# Side-chain swaps in a nanobody against toxin HigB-1

The target was the bacterial toxin HigB-1, with each chain here numbered sequentially rather than by an antibody scheme.

Target sequence: MRFVIVSKKSLALYTELKGAERYPPGIVDAFFDAIAMIDAIQDDKELLAFRGYHFEKLKGKLKAFHSLRLNKQYRLLVKLLEDGEGKYFEIADIDDYH

Starting nanobody sequence: DVQLVESGGGLVQAGGSLRLSCAASGFTFSDYLMYWGRQAPGKGREWVSGINAAGDRTAYASSVKGRFTISRDNAKNTLYLQMNNLKPEDTALYYCVKVEFLFSGGGILVGPKDYWGQGTQVTVSS

Folding the sequences together gives this model.
Amino acid sequence: MRFVIVSKKSLALYTELKGAERYPPGIVDAFFDAIAMIDAIQDDKELLAFRGYHFEKLKGKLKAFHSLRLNKQYRLLVKLLEDGEGKYFEIADIDDYH
Amino acid sequence: DVQLVESGGGLVQAGGSLRLSCAASGFTFSDYLMYWGRQAPGKGREWVSGINAAGDRTAYASSVKGRFTISRDNAKNTLYLQMNNLKPEDTALYYCVKVEFLFSGGGILVGPKDYWGQGTQVTVSS
Repeated sequence: MRFVIVSKKSLALYTELKGAERYPPGIVDAFFDAIAMIDAIQDDKELLAFRGYHFEKLKGKLKAFHSLRLNKQYRLLVKLLEDGEGKYFEIADIDDYH
Repeated sequence: DVQLVESGGGLVQAGGSLRLSCAASGFTFSDYLMYWGRQAPGKGREWVSGINAAGDRTAYASSVKGRFTISRDNAKNTLYLQMNNLKPEDTALYYCVKVEFLFSGGGILVGPKDYWGQGTQVTVSS
């Protein structure tokens, strides 16, 4: 599916590998794996088959977001949006949710 | 047209080494982050390693860190992956990726336009 990276931190990580050192081992590769998964799927419902991501819509102040779990402590915040060409993901921050 | 052509794959025994190359054309190679991905049969795509445009930042998947070294030669428009101490679980089709980014003043649209090479097969026997 199409995606756009709107967080400056996530964009700098994805395009320049900037800030990779701030995360524990395994988070940067999980971030890139998650984006590669988003790129490869044809529909957002396919993410539900990848149970390790725990793809879910958030509640409360983050109700505009879905999350993809990177590990026990970190998740990738995304929005599922639509335009004239169909659905796409808006990729936001790596969030510390513990 | 963007073209990415991987080479250097083959059959190797566990503990062995291979050096992969990716010849890039059709874009200003030195402006872009590049990465290596791999896909084993029946599995999804896996990010392996990335290198920034200048070549001064690298990152590795935890499964390959300490064994694989990514590099680039911007004068030759070539991306490299040195793979040492290969394991059977490294068996996969390896491909290089150009990440396409469109920067506009309000945001960045990145579609399913990441350019992928055809891949080079790496097979590690036990």

All structures and binding effects that follow were predicted by computer, and none was measured at the bench.

## CDR1 and CDR2, facing target residues 15 to 18

We begin with A59->M, in the nanobody's CDR2, where the alanine rested against L17 in a target loop. The variant was predicted to bind worse than the starting design, which remained the parent sequence. The modelled complex had no reliable arrangement, so new contacts could not be read. Methionine may simply have been too long for the space beside that leucine.

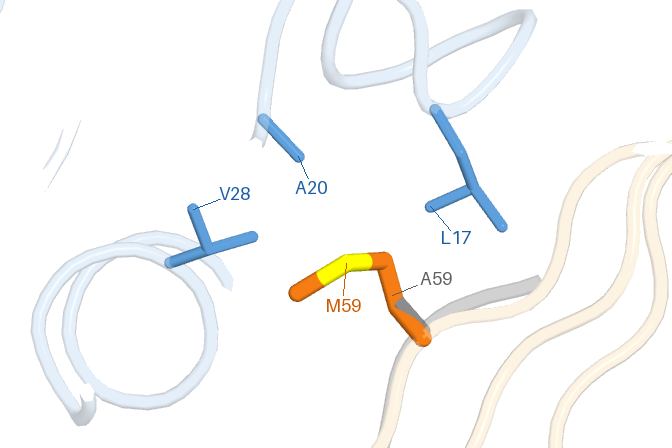
The A59->M swap near target L17, A20 and V28, with the old side chain in gray, the new one in orange and target residues in blue. Throughout, dashed lines are the polar contacts of just the one model drawn; the text follows the consensus of the predictions, so the two can differ.

Trial 2 combined L33->K/N52->M. The CDR1 leucine lay across target T15, E16 and L17, and the CDR2 asparagine touched E16. Predicted affinity was lower, and the binder's placement became uncertain. A lysine near a glutamate looks attractive, but burying a charge where leucine had been could be costly. Neither swap was tested alone, so either might have been responsible.

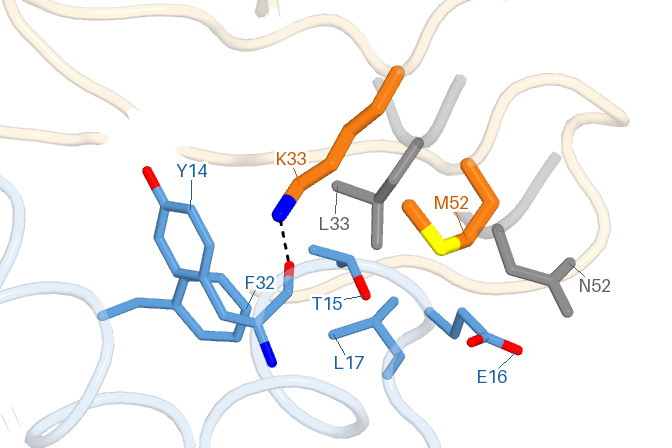
L33->K/N52->M, with target Y14, T15, E16, L17 and F32.

Next came N52->F by itself, putting an aromatic ring in place of the small amide beside target E16. This was a poorer predicted binder, with no dependable binding geometry. Phenylalanine is bulky and offers a carboxylate no hydrogen bond, and either feature could have counted against it.

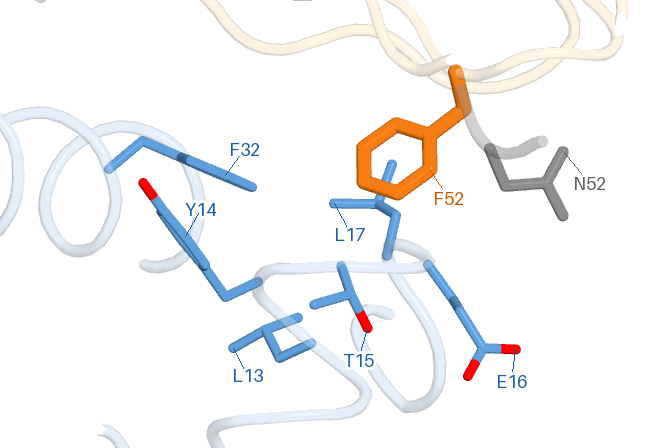
N52->F alongside target residues L13 to L17 and F32.

Trial 4, Y35->V, changed a CDR1 tyrosine that had no lasting contact with the target. The swap was predicted to destabilize the complex, and no clear binding position emerged. Direct contacts did not explain this, though the ring may have supported neighbouring parts of the nanobody.

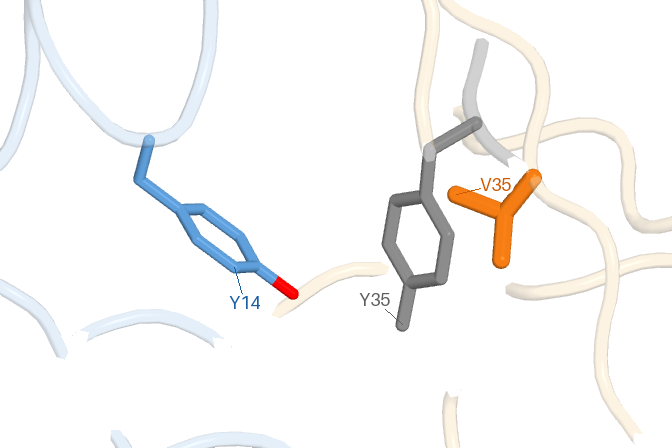
The binder's Y35->V swap, shown with target Y14.

With R57->V, we return to CDR2, where the arginine ran along target L17 and K18. Predicted binding was weaker, and the model could not place the binder with confidence. Arginine offers a long stem for packing and a charged tip that can stay in water. A short, branched valine probably lacked the reach to replace it.

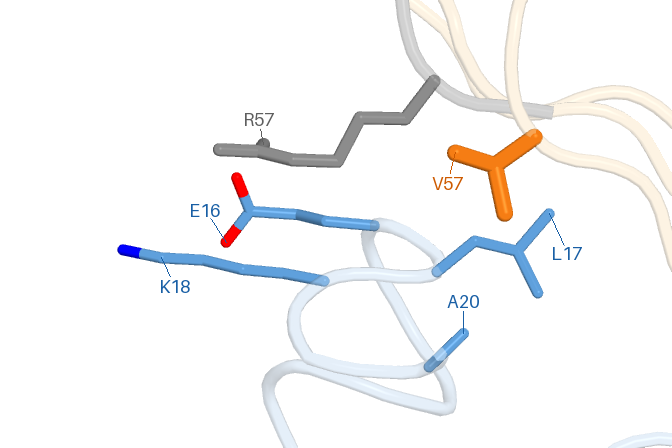
R57->V near target E16, L17, K18 and A20.

Trial 6 tried N52->Y, replacing the asparagine next to target E16 with a ring that carries a hydroxyl. The variant was predicted to bind worse, and its orientation was unresolved. Since tyrosine can donate a hydrogen bond and phenylalanine cannot, their shared bulk seemed the likelier problem.

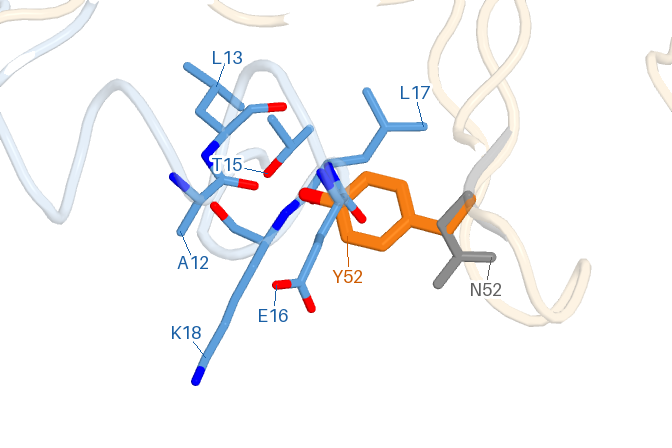
N52->Y, laid onto the parent's pose, with target A12, L13 and T15 to K18.

## CDR3, between the target's first strand and the Y14 helix

Trial 7 moved to the base of CDR3 with V99->I. The valine sat against target Y14, and isoleucine lengthens it by one carbon. Predicted affinity was higher, so this became the parent sequence. I99 kept the contact with Y14, while the binder's framework residue W47 gained one with target V28. The extra carbon plausibly filled the space better while preserving valine's branched, nonpolar character.

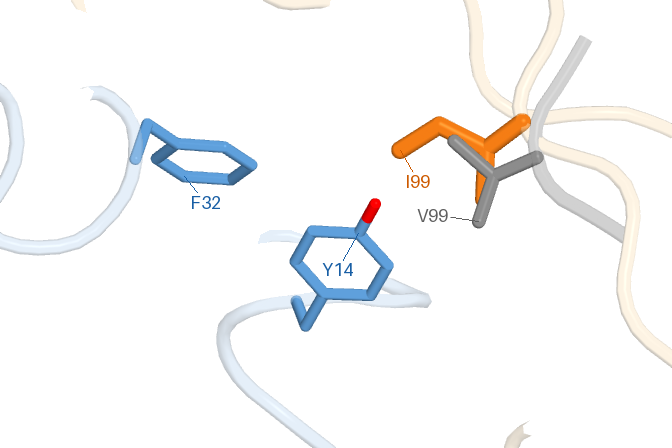
V99->I, with target Y14 and F32.

Further along CDR3, P112->A replaced a proline that only grazed target D39 in the new parent. This swap was predicted to stabilize the complex and was carried forward with I99. The alanine settled against target Y14, and the binder's R57 formed a salt bridge with target E16. Meanwhile, binder L33 lost touch with target T15, as did binder I99 with Y14. Removing proline's backbone constraint may have let the loop, and the nanobody with it, sit differently.

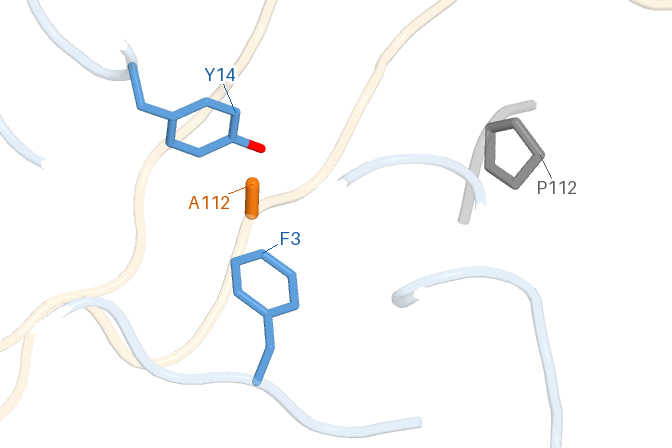
P112->A near target F3 and Y14, with the old binder laid onto the new pose.

Trial 9 exchanged one isomer for another, L109->I. This CDR3 leucine nestled among target F3, I5, L11 and Y14, and its backbone was hydrogen-bonded to that of I5. The result was a poorer predicted binder. Isoleucine retained the backbone bond and the L11 contact and reached target T15, but its side chain lost F3, I5 and Y14. Binder G111 gained a backbone bond to target F3, evidently without making up the difference. The pocket seemed sensitive to shape, favoring a side chain that branches farther from the backbone.

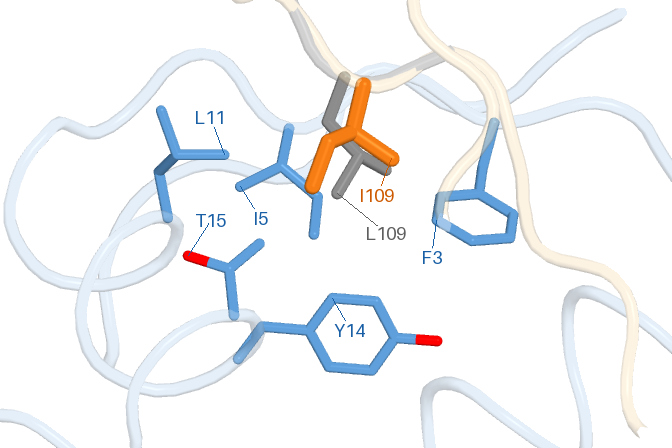
L109->I among target F3, I5, L11, Y14 and T15.

F103->N then put a small polar group in place of the CDR3 ring that leaned on target L11. Predicted binding was weaker. The asparagine found no steady partner, and amid several shifts elsewhere, the salt bridge from binder R57 to target E16 disappeared. The simplest reading was that L11 had lost a useful hydrophobic cover.

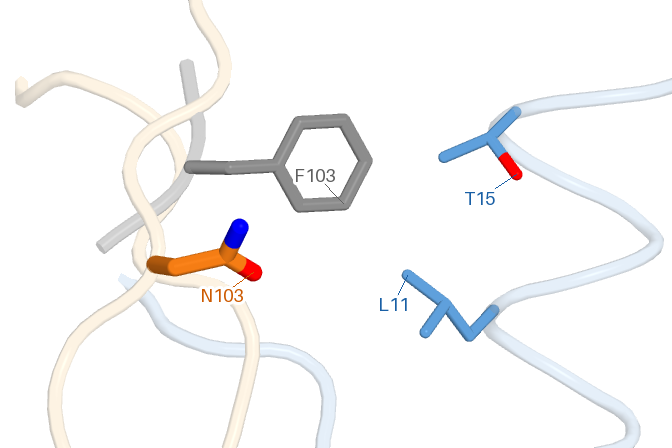
F103->N, with target L11 and T15.

In trial 11 the swap was V110->Y, at a CDR3 valine that lay against V4 on the target's strand. The variant was predicted to bind worse. Tyrosine still touched V4 but reached nothing new. Elsewhere binder F101 lost target Y14, although binder L33, N52 and I99 regained contacts. That mixed picture gave no clear cause, but valine's natural preference for strand geometry may have mattered.

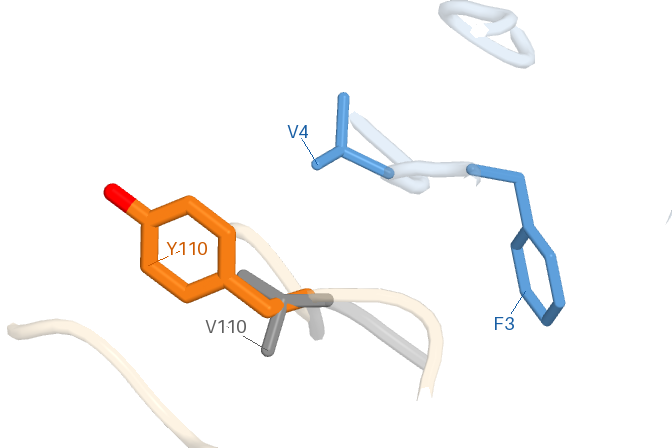
V110->Y beside target F3 and V4.

## CDR2 and CDR3, around target Y14 and L17

Trial 12 made I51->M in CDR2, where the isoleucine only brushed target L17. Predicted affinity was lower. Methionine's contact with L17 was just as marginal, and the changes elsewhere looked favorable, including a backbone bond from binder G111 to target F3. The contacts therefore left the result unexplained, and the cost may have lain in the nanobody's own packing.

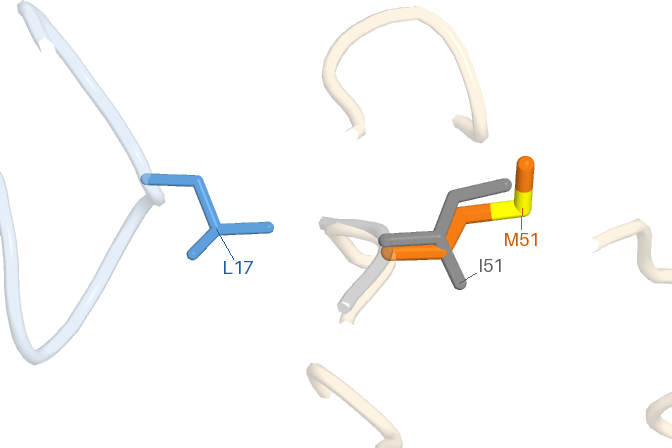
I51->M near target L17.

The same swap appeared again in I51->M/V110->F, changing both the isoleucine at the fringe of target L17 and the valine against target V4. This pair was predicted to bind far worse, and no trustworthy model of the complex emerged. M51 alone and an aromatic ring at 110 had each been unfavorable, so their costs may have accumulated. F110 was never tested separately, however, and its share remained unknown.

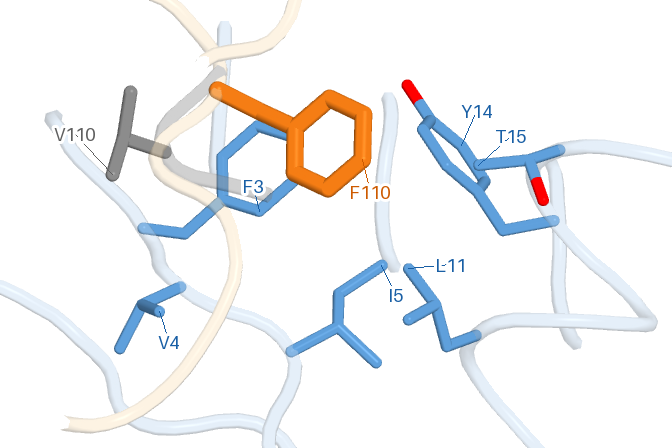
The V110->F swap of the pair, with target F3, V4, I5, L11, Y14 and T15.

Trial 14 introduced two tyrosines into CDR3, F101->Y/D114->Y. The phenylalanine lay against target Y14 and T15. The aspartate had no steady contact in the parent, though in the starting design it had hydrogen-bonded to target Y14 and sat near the like charge of D39. Predicted binding was far stronger, and both swaps joined the parent sequence.

Y101 kept the old ring's partners. Y114 formed a hydrogen bond with target Y14 and lay against A36 and D39 on another helix. Binder L33, N52 and I99 also recovered contacts, while W47 lost target V28. Replacing an acid near D39 with a neutral ring that could bridge two helices was a plausible benefit, but this trial could not divide the credit.

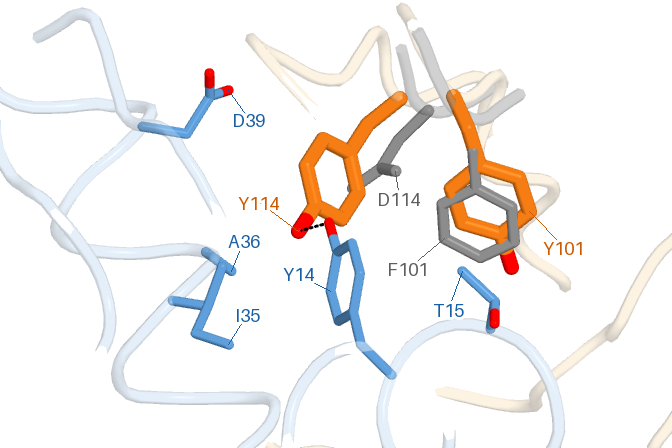
F101->Y/D114->Y, with target Y14, T15, I35, A36 and D39.

Y101->F then took the hydroxyl off the ring touching target Y14 and T15, leaving Y114 in place. The reversal was predicted to destabilize the complex. Phenylalanine touched the same residues, although binder L33 lost its contact with T15. So the hydroxyl at 101 did appear to contribute. No hydrogen bond to the target accounted for that, and it may have acted by positioning nearby side chains.

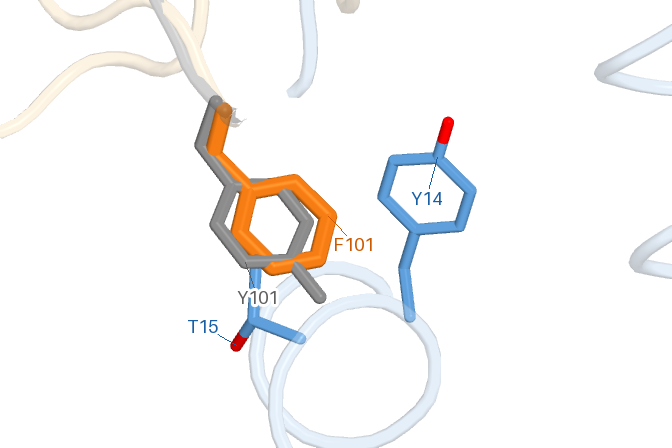
Y101->F against target Y14 and T15.

Trial 16 changed the other tyrosine with Y114->L, replacing the residue that bonded to target Y14 and covered A36 and D39. This was a much poorer predicted binder. Leucine made only glancing contact with those residues and lost the hydrogen bond. Binder I99 also slipped from target F32, and binder L109 from target F3. Being neutral and hydrophobic was apparently not enough here, and tyrosine's reach and polar tip probably both mattered.

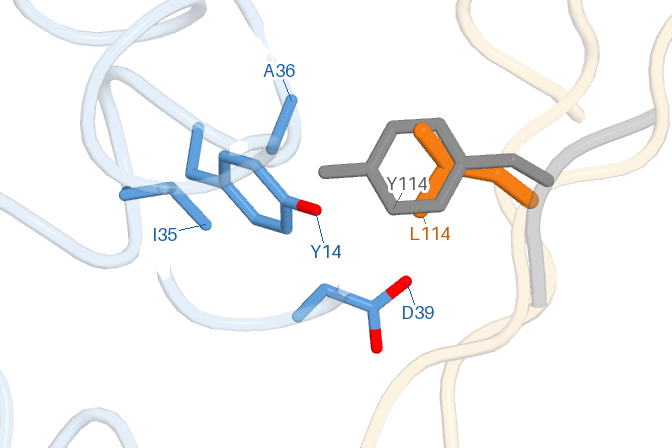
Y114->L near target Y14, I35, A36 and D39.

The pair R57->K/Y114->W altered that same tyrosine, between target Y14, A36 and D39, along with the arginine that paired with target E16 and lay along L17 and K18. Predicted affinity was far lower. Lysine preserved the packing but lost the salt bridge, despite its positive charge. Tryptophan held only A36, with no bond to Y14, and binder A112 lost contact with target F3. Each replacement seemed to miss the geometry of a polar interaction, though their separate costs could not be told apart.

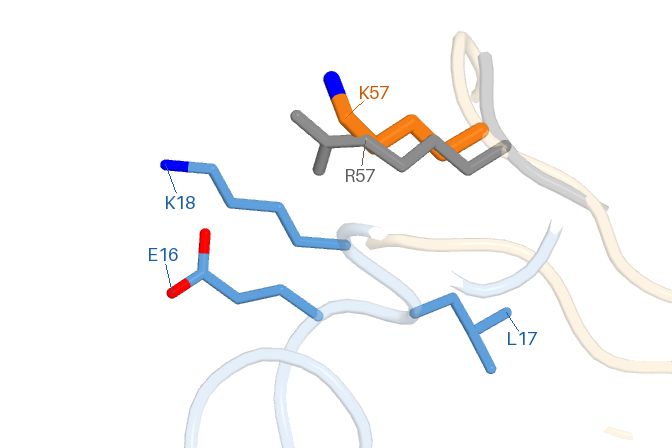
The R57->K swap of the pair, with target E16, L17 and K18.

## The rim, by target E16 and V6

Trial 18, N52->D, turned the amide touching target E16 into an acid of nearly the same shape. Predicted binding was about the same, and the parent was kept. The aspartate only skimmed target E16 and L17, which may have limited charge repulsion. Set beside the aromatic swaps made in the starting design, this suggested that size mattered more than charge at 52.

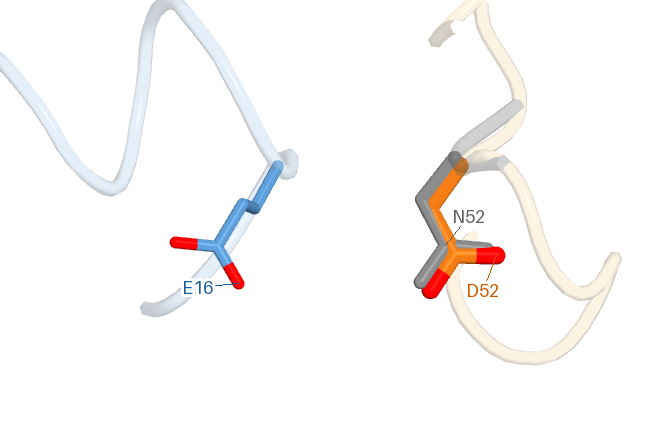
N52->D beside target E16.

G106->V/I108->R changed a CDR3 glycine with no steady target contact and an isoleucine that lightly touched target I5 and V6. Predicted affinity was essentially unchanged, so neither swap was carried forward. The valine remained clear of the target, and the arginine lay against V6. Both positions were probably exposed enough to accept these changes, although opposing effects could have cancelled.

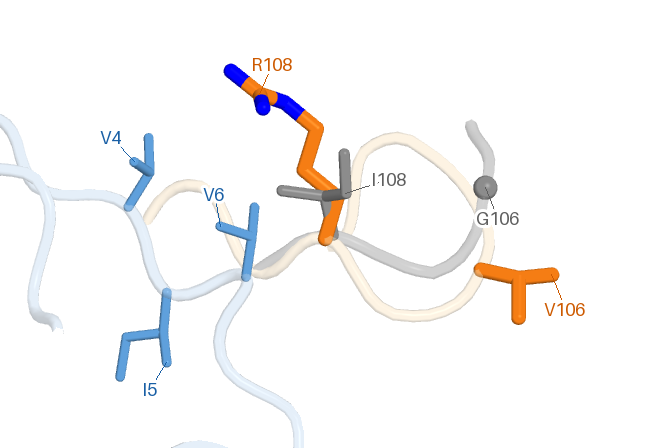
G106->V/I108->R near target V4, I5 and V6.

## The interface as a whole

The best design overall came from trial 14 and carried V99->I/F101->Y/P112->A/D114->Y, all in CDR3. It was predicted to bind far better than the starting nanobody, with a confidently modelled interface.

Final nanobody sequence: DVQLVESGGGLVQAGGSLRLSCAASGFTFSDYLMYWGRQAPGKGREWVSGINAAGDRTAYASSVKGRFTISRDNAKNTLYLQMNNLKPEDTALYYCVKIEYLFSGGGILVGAKYYWGQGTQVTVSS

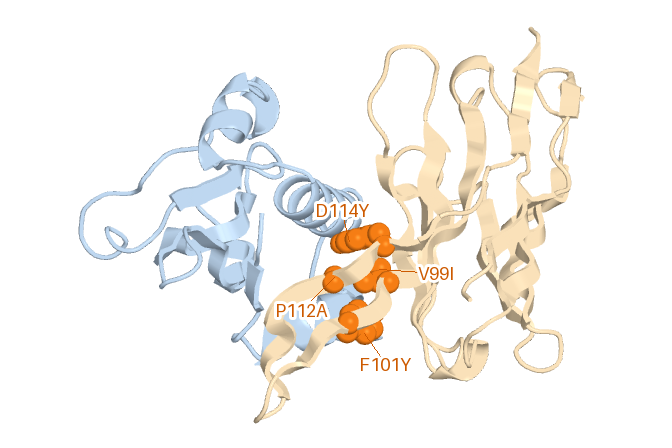
The final complex, with the target in pale blue, the binder in pale orange and the side chains that differ from the start as orange spheres.

So what did this target want? The predictions favored a CDR3 that surrounded target Y14. That meant isoleucine at binder position 99, touching target Y14 and F32, and tyrosine at 101, against Y14 and T15. At 114 they favored a tyrosine that bonded to Y14 while reaching A36 and D39.

Along the target's strand, they favored backbone pairing through binder L109 and G111, with leucine filling the pocket of target F3, I5, L11 and Y14. Compact valine suited binder position 110, alanine was preferred to proline at 112, and phenylalanine at 103 covered target L11.

Around target E16 and L17, they favored keeping L33, small side chains at binder positions 52 and 59, and an arginine at 57 for the salt bridge. The framework's W47, against target D29, F32 and D33, also formed part of the interface but was never varied.

The predictions argued against added bulk at binder positions 52, 59 and 110, a small polar residue at 103, and even close substitutes at 101 and 109. Leucine at 114 was especially costly. They also favored leaving the binder's Y35 and I51 alone, although those residues had little or no contact with the toxin.